Substitutions in an antibody Fv modelled against a DUF86 protein

The target was a DUF86 domain-containing protein from Bacteroidales, and the sequence used may represent a single domain of it.

Target sequence: MKDDRPYIDHILQAITKIRKYTENLTREEFENDELIQDAVIRNIEIIGEATKNLSKEFRKIHSNVPWRAMSGMRDKLIHDYVGIDFDVVWETIKEDMPILEDALKDL

Starting Fv: VH: EVQLQQSGAELVRPGASVKLSCTTSGFTITKADLHWVKQRPEQGLEWIGRLHTLLEEIKYDPKFQGKATITVDTSSNTAYLHLSSLTSEDTAVYYCDGLDSKTGQFYWGPGTSVTVSS VL: DIVMTQSPSSLTVTTGEKVTMTCKSSQSLVQRLKKKDGLTWYQQKPGQSPKLLIYWASTRYSGVPDRFTGSGSGTDFTLSISGVQAEDLAVYYCQNRGQVPSTFGAGTKLELK

Computed backbone of the complex, before any changes:
């Protein structure tokens, strides 16, 4: 839409929440905590949906950000027939989320 | 030591409102999937709604929309069930149940008896 | 709403017998993300709060005796009690806990002869 700022704020808030929920967990603890899993998955969906609502102009100006990967994040991490891929989700949380947050906080 | 505590029995008149409480002790409510359940005398269990504390998301059975309102006060580790416009159909025991996500332990409260009498 | 149908409504048995009761849902209870059925079994003794027996259709809750077994998937679920004991006198409820709105079955009352 005309104003992309609310969607960027939603994405940043979602990333911050995911990092906060998981900052003091081991992978094993994450795999065994369904409340945290629900919260992480919901925020991954928020990232995807908010990214899809960004204007094409905004995404073009900031083409260094992997917008396509962000919008497809849920499908990458969660399989309809297999369920949650905990290895990939955990890697995304620990390795990708900090990089995305840094890229987005500069606007 | 770890448990759900519920407020005491209520005797109320038709048309009144009541606020029931459910307090966690031994774990924090911010790490709970907490549900409210109704049981009329000598009848089965009816799900009212649930609170997902991390998502701050509350969902209701459509039958209880407008009748029941769930709220939470995290500073006191207490969830509340508001029941409005009480009728004899609301005479029941109201339970809260909760899953402590960290430990996987599951708890039912002792229930709060509500009697609606003219 | 998902309708949960329990049968039978009541059972009368003697101590030591095997008891089987069923719970059928009007829709699949499989949670695709978890690859498990969101089906829960409770025991409620007279005058008491319900107690959790089985969750995820077949996982026995901590402290529940081995004689209680949950099985089934999709829409058809079974609770079995091998070697029923006097303390098992109760009403047994199934619940769709995995989907909103959550719903309970009407219960199966277990009576001892």

The site combined a helical surface, including Y21, E34 to A39 and R42, with a loop running from I78 to I84. Numbering is sequential along each chain rather than by an antibody scheme. Binder residues always carry VH or VL, and residues without a chain label belong to the target.

In the starting design, CDR-H2 lay across Y21, L35 and R42, CDR-L1 reached D38 and the loop, and CDR-L2 met E34. Each mutant was made from, and compared with, the best design so far, called the reference. All structures and binding outcomes here were computed, and none was measured.

Mutant 1. VL L33W enlarged a CDR-L1 leucine that lay against I78 and I84 and shared a backbone-to-backbone hydrogen bond with I84. The substitution left the Fv an about equally good binder in the prediction, and the reference stayed. The tryptophan kept these contacts and reached I41, while VL K35 picked up G83. This hydrophobic patch apparently had room for a larger side chain, though filling it brought no clear benefit here.

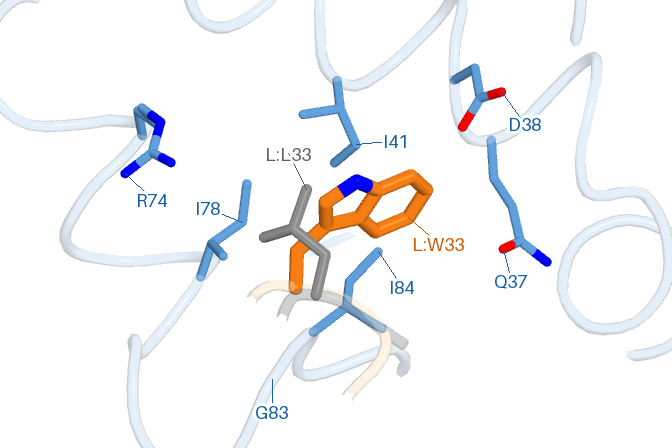
VL L33W near target I41, I78 and I84, with the old side chain in gray, the new one in orange and target residues in blue. Here and below, any dashes link polar atoms that lie close in one sampled model; a bond that most other predictions lack is treated as absent in the text.

Mutant 2. VH D33N neutralized a CDR-H1 aspartate that only grazed L35, and VL L33F replaced the leucine beside I78 and I84. With both applied, binding was predicted to weaken, and the pair was dropped. No reliable placement on the target emerged, so there were no contacts to explain the loss. Since tryptophan had fitted at VL 33, bulk alone seemed an unlikely cause.

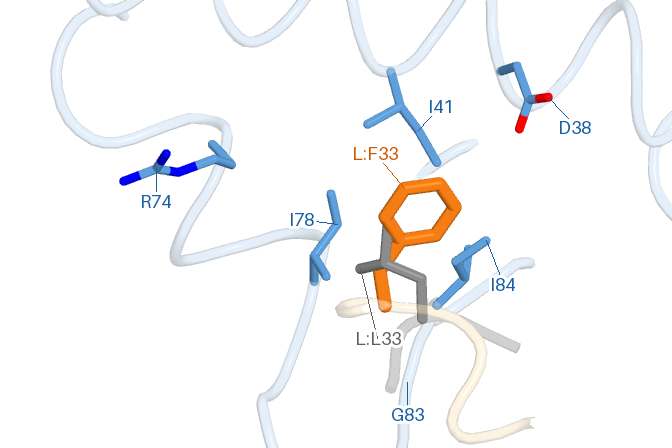
VL L33F with target I41, I78 and I84.

Mutant 3. VL K35V shortened a CDR-L1 lysine that rested on Y81 and V82 and hydrogen-bonded to the Y81 backbone. The mutant's predicted affinity was lower than that of the reference, and its position on the target was uncertain. Valine has neither lysine's reach nor its amino group, so it probably could not hold the loop in the same way.

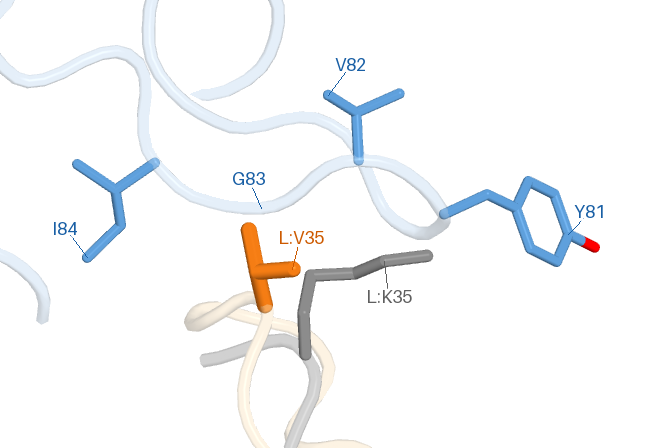
VL K35V beside the target loop from Y81 to I84.

Mutant 4. VH A32Y enlarged a CDR-H1 alanine at the edge of L35, and VH L55R replaced a CDR-H2 leucine lying against A39 and R42. Predicted binding after these substitutions was weaker, and neither was kept. The complex could not be modelled with confidence. An arginine beside R42 may have been repelled, but crowding by the tyrosine was also possible.

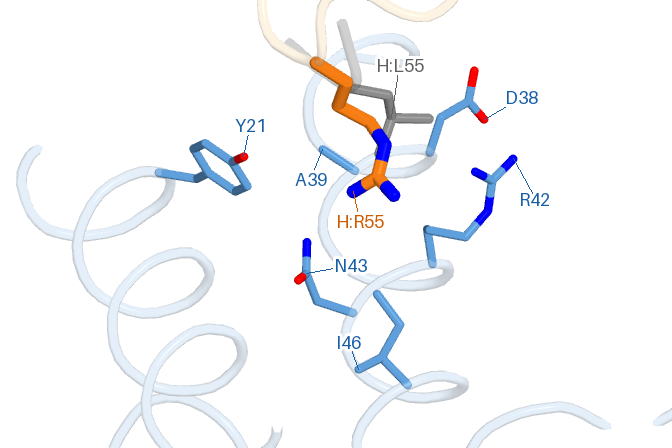
VH L55R, overlaid on the reference pose, with target D38, A39 and R42.

Mutant 5. VL K34R exchanged a CDR-L1 lysine that formed a salt bridge with D38 and touched I84. This left the Fv a far stronger predicted binder, and it became the reference. The arginine kept the salt bridge and, in place of the I84 contact, lay along E34 and hydrogen-bonded to the E34 backbone and to Q37. Elsewhere, VH H52 gained a hydrogen bond to D38, VL R32 a salt bridge with E45, and VL K35 contact with D80. The broad guanidinium group probably suited this cluster of acceptors because it can donate hydrogen bonds in several directions at once.

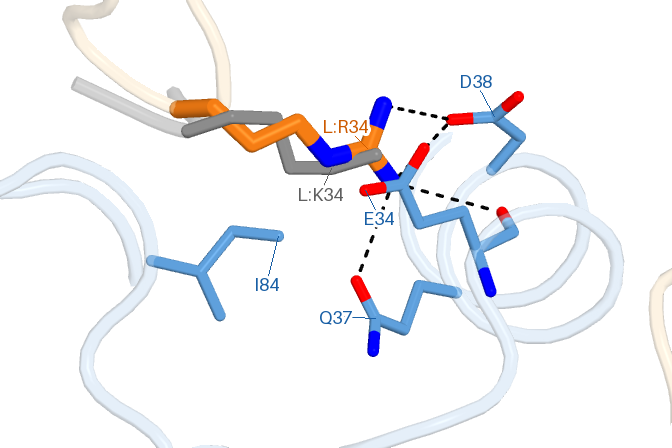
VL K34R among target E34, Q37, D38 and I84.

Mutant 6. VH D33Y replaced the aspartate at the margin of L35, and VL L33R replaced the leucine, which now lay against I41 as well as I78 and I84. When both were applied, modelled binding weakened, and the reference stood. The arginine preserved the leucine's contacts, while the tyrosine met E34 and L35 and hydrogen-bonded to D38. However, VH H52 traded its bond to D38 for one to the L35 backbone, and VH L54 lost I36 and A39. The tyrosine may have displaced CDR-H2, or the charge may have sat poorly among isoleucines.

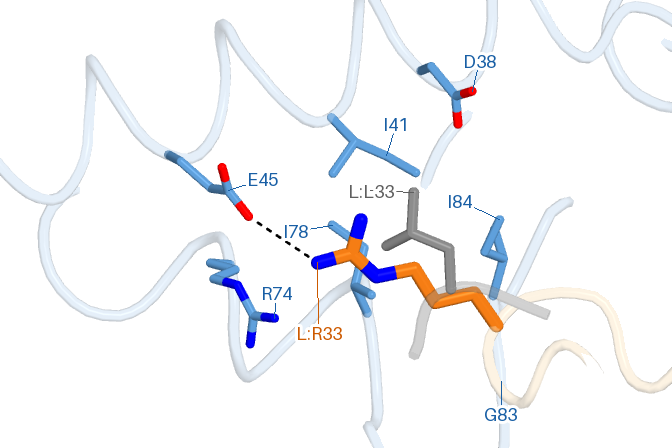
VL L33R with target I41, R74, I78 and I84.

Mutant 7. VH L55N put a small polar amide in place of the leucine, which in this reference lay against D38 and R42. The mutant's computed affinity was far below that of the reference, and no dependable binding arrangement was found. The leucine had probably supplied nonpolar cover for the carbon portions of those charged side chains, which asparagine would do poorly.

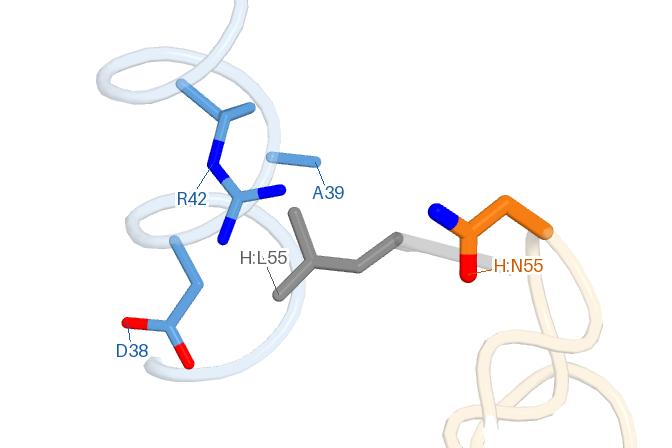
VH L55N, overlaid on the reference pose, with target D38, A39 and R42.

Mutant 8. VL L33F altered the leucine on the isoleucine patch, and VL K35E reversed the charge of the lysine spanning D80 to G83. Binding afterwards was predicted to be far weaker, with no trustworthy model of the complex, and both were discarded. A glutamate near D80 and the loop's backbone carbonyls would plausibly be repelled. Phenylalanine was never tried alone at VL 33, so its share remained unknown.

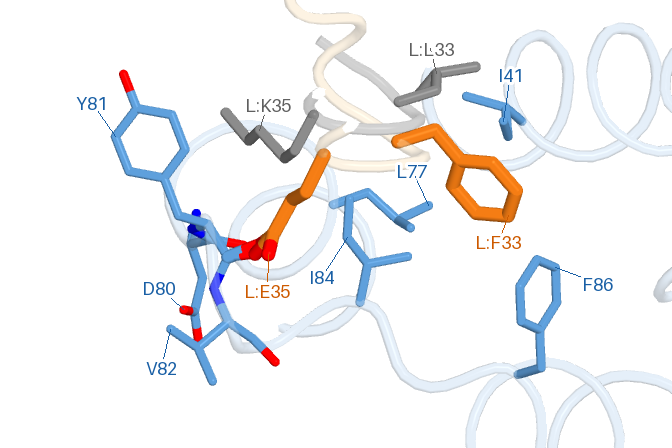
VL L33F and VL K35E with target I41, D80, Y81, V82 and I84.

Mutant 9. VL L33W again replaced the leucine against I41, I78 and I84, this time with VL S102F at a CDR-L3 serine that made no consistent target contact. The pair left the Fv a stronger predicted binder, and both were carried forward. The tryptophan lay against I41 and I78 and kept the backbone bond to I84, while the phenylalanine found no lasting contact. VH D33 and VH L99 settled against L35, and VH E56 formed a salt bridge with K17, although VH L54 lost A39 and VL R32 lost E45. These distant changes suggested a small reseating of the Fv. VL L33W alone had been neutral, but before VL K34R was present, so neither substitution could be given the credit.

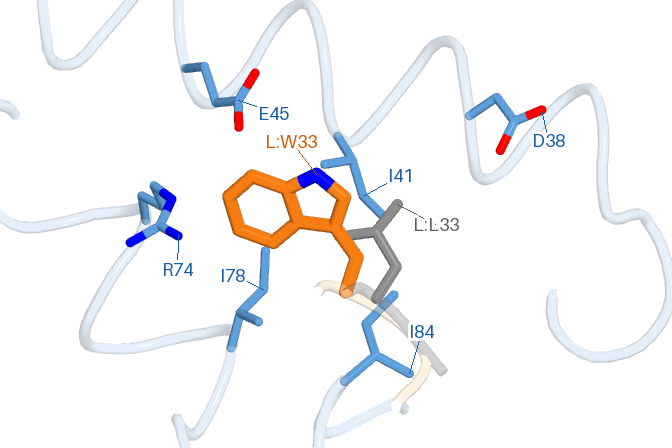
VL L33W with target D38, I41, I78 and I84.

Mutant 10. VH H52I replaced a CDR-H2 histidine that touched L35 and hydrogen-bonded to D38, and VL R34Y replaced the arginine engaging E34, Q37 and D38. With these applied, binding was expected to weaken, and the reference was retained. The Fv was modelled in a different pose, with the isoleucine against P6 and Y7 and the tyrosine against F58 and hydrogen-bonded to D4. Removing the polar partners of D38 on both chains probably cost the Fv its hold on the original site.

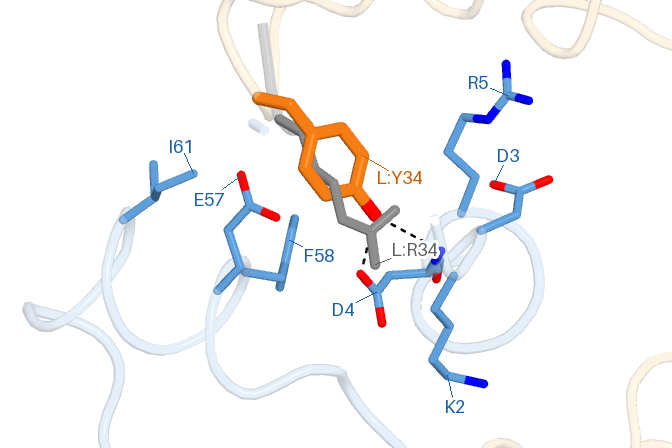
VL R34Y, with the reference overlaid on the mutant's pose, near target D4 and F58.

Mutant 11. VH K102N neutralized a CDR-H3 lysine that only brushed target D33. The mutant's predicted affinity was far lower than that of the reference. The asparagine made glancing contact with E28, E29 and N32, and VH L54 lost its backbone hydrogen bond to Y21. These contacts hardly accounted for so large a drop, but the lysine's charge may have attracted this acidic stretch from a distance.

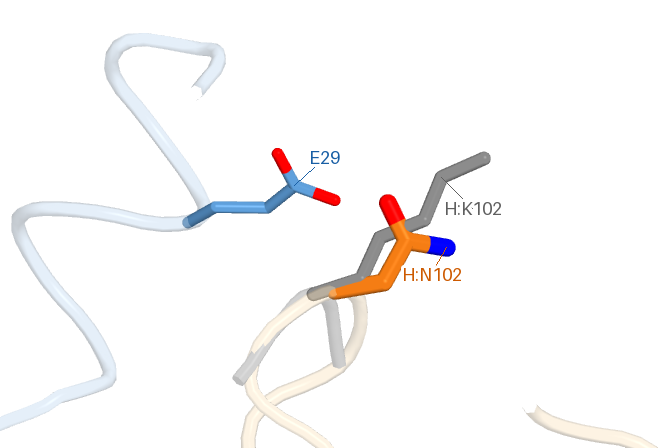
VH K102N, with the reference overlaid on the mutant's pose, near target E29.

Mutant 12. VH T28D changed a CDR-H1 threonine with no persistent target contact, and VL R32S changed a CDR-L1 arginine lying close to the like-charged R74. Modelled binding after the pair was stronger, and this mutant became the reference. The serine hydrogen-bonded to R74, whereas the aspartate still had no regular partner. Exchanging repulsion for a hydrogen bond was a plausible reason, although the substitutions were not tested apart.

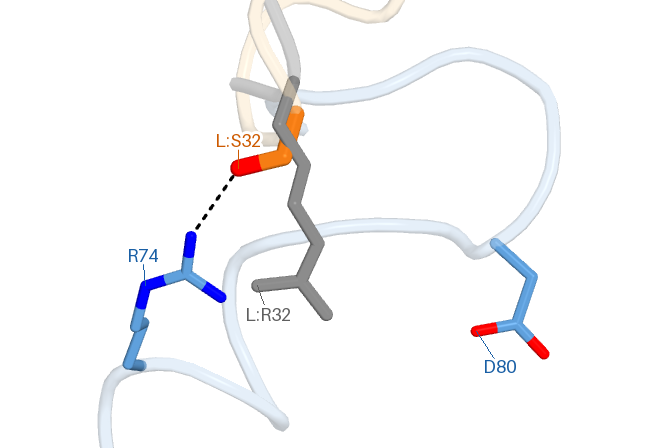
VL R32S with target R74 and D80.

Mutant 13. VL S32E replaced the serine bonded to R74, and VL W56H shrank a CDR-L2 tryptophan that both lay against E34 and hydrogen-bonded to it. Together they left the Fv a weaker predicted binder and were not kept. The glutamate formed a salt bridge with R74, and the histidine kept the hydrogen bond but lost the packing. VL R34 exchanged its bond to the E34 backbone for a salt bridge with that residue, and VH E56 lost K17. The new ion pairs apparently did not make up for what was lost, perhaps chiefly the indole's cover of E34.

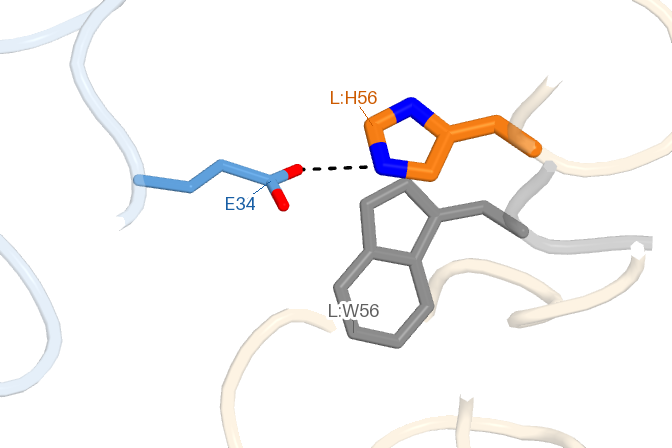
VL W56H beside target E34.

Mutant 14. VH L55K replaced the leucine against D38 and R42, and VH S101V replaced a CDR-H3 serine that touched L35 and hydrogen-bonded to target D33. When both were applied, binding was predicted to weaken greatly, and the reference stayed. The Fv could not be placed reliably. Valine lacks the serine's hydroxyl, and lysine would bring positive charge near R42, so either could have contributed. Every polar replacement at VH 55 had fared badly, consistent with a need for nonpolar packing there.

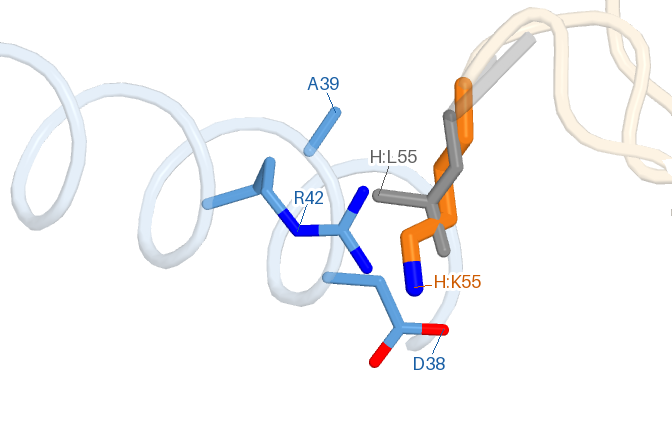
VH L55K, overlaid on the reference pose, with target D38, A39 and R42.

Mutant 15. VH L54F enlarged a CDR-H2 leucine that sat against Y21, L35 and I36 and bonded to Y21 through its backbone, and VH E56F removed the glutamate paired with K17. The mutant's computed affinity fell far below that of the reference. The pose shifted: VH F54 kept Y21 and I36 but lost L35 and the hydrogen bond, and VH F56 made no stable contact. VH K31 reached N24, L25 and E29, while VH D33 left L35 and both VH H52 and VH L55 left D38. The ring may have been too large for the leucine's niche, with the lost salt bridge adding to the cost.

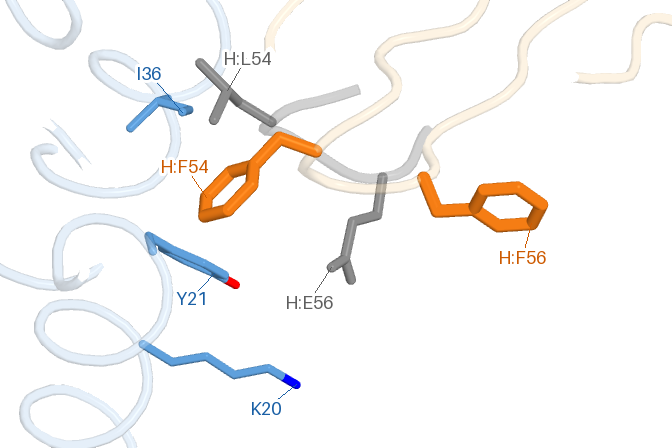
VH L54F and VH E56F, with the reference overlaid on the mutant's pose, near target K20, Y21 and I36.

Mutant 16. VH L54Y replaced the same leucine among Y21, L35 and I36, and VL W56H again replaced the tryptophan on E34. Predicted binding afterwards was weaker, and both were dropped. The tyrosine touched Y21, N24, L25 and I36 and hydrogen-bonded to the Y21 and N24 backbones, while the histidine kept only its hydrogen bond to E34. The pose shifted, with the same VH K31 gains and the same losses at L35 and D38 as in mutant 15. That recurrence suggested that an aromatic ring at VH 54 pulled the heavy chain off its seat, though the histidine may have shared in the decline.

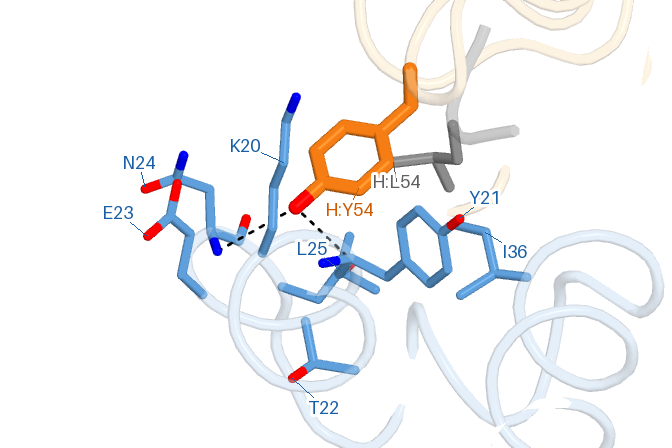
VH L54Y, with the reference overlaid on the mutant's pose, near target Y21, N24, L25 and I36.

Mutant 17. VH L99F enlarged a CDR-H3 leucine that rested on L35. It left the Fv a weaker binder in the prediction, and the reference held. The phenylalanine still touched L35, but VH D33 no longer did, so the ring may have crowded a neighbour without adding a partner of its own.

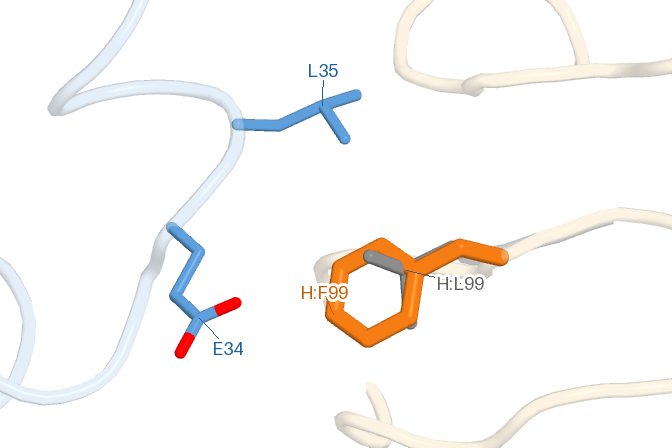
VH L99F with target E34 and L35.

The best design overall was mutant 12, carrying VH T28D and VL R32S, L33W, K34R and S102F. Its interface was modelled with confidence, and it was predicted to bind far better than the starting Fv.

Final Fv: VH: EVQLQQSGAELVRPGASVKLSCTTSGFDITKADLHWVKQRPEQGLEWIGRLHTLLEEIKYDPKFQGKATITVDTSSNTAYLHLSSLTSEDTAVYYCDGLDSKTGQFYWGPGTSVTVSS VL: DIVMTQSPSSLTVTTGEKVTMTCKSSQSLVQSWRKKDGLTWYQQKPGQSPKLLIYWASTRYSGVPDRFTGSGSGTDFTLSISGVQAEDLAVYYCQNRGQVPFTFGAGTKLELK

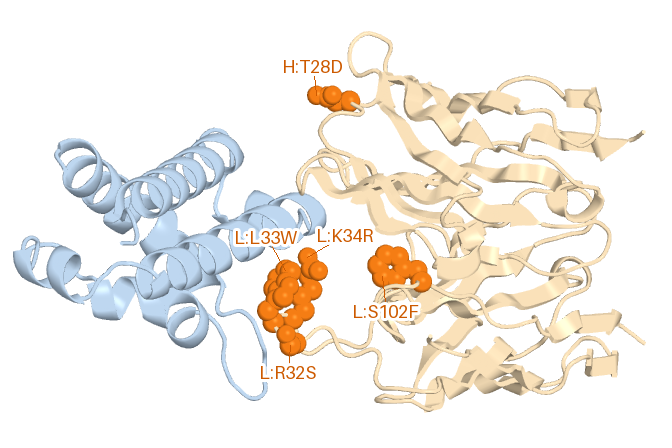
The whole final complex, with the target in pale blue, the binder in pale orange and side chains that differ from the start as orange spheres.

The predictions favored a binder that held E34, Q37 and D38 with hydrogen-bond donors. Arginine at VL 34 was the clearest single gain, supported by VH H52 on D38 and VL W56 over E34. Around Y21, L35, I36 and R42, they favored leucines at VH 54, 55 and 99, flanked by VH S101 bonding to target D33 and by VH E56 and VH E57 pairing with K17 and R42. Toward the loop, they favored tryptophan or leucine at VL 33 against the isoleucines, a lysine at VL 35 reaching the loop backbone, and a small polar residue at VL 32 facing R74. The lysine at VH 102 also mattered despite its slight contact.

The predictions disfavored aromatic rings at VH 54 and VH 99, polar or positive side chains at VH 55, and loss of the lysine at VL 35 or VH 102. Shrinking VL W56 and placing positive charge beside R74 also looked unfavorable, though that evidence, like the evidence at VH 54, came only from paired substitutions. New hydrogen bonds and salt bridges did not raise predicted affinity when they came at the expense of the existing hold on E34, L35 and D38.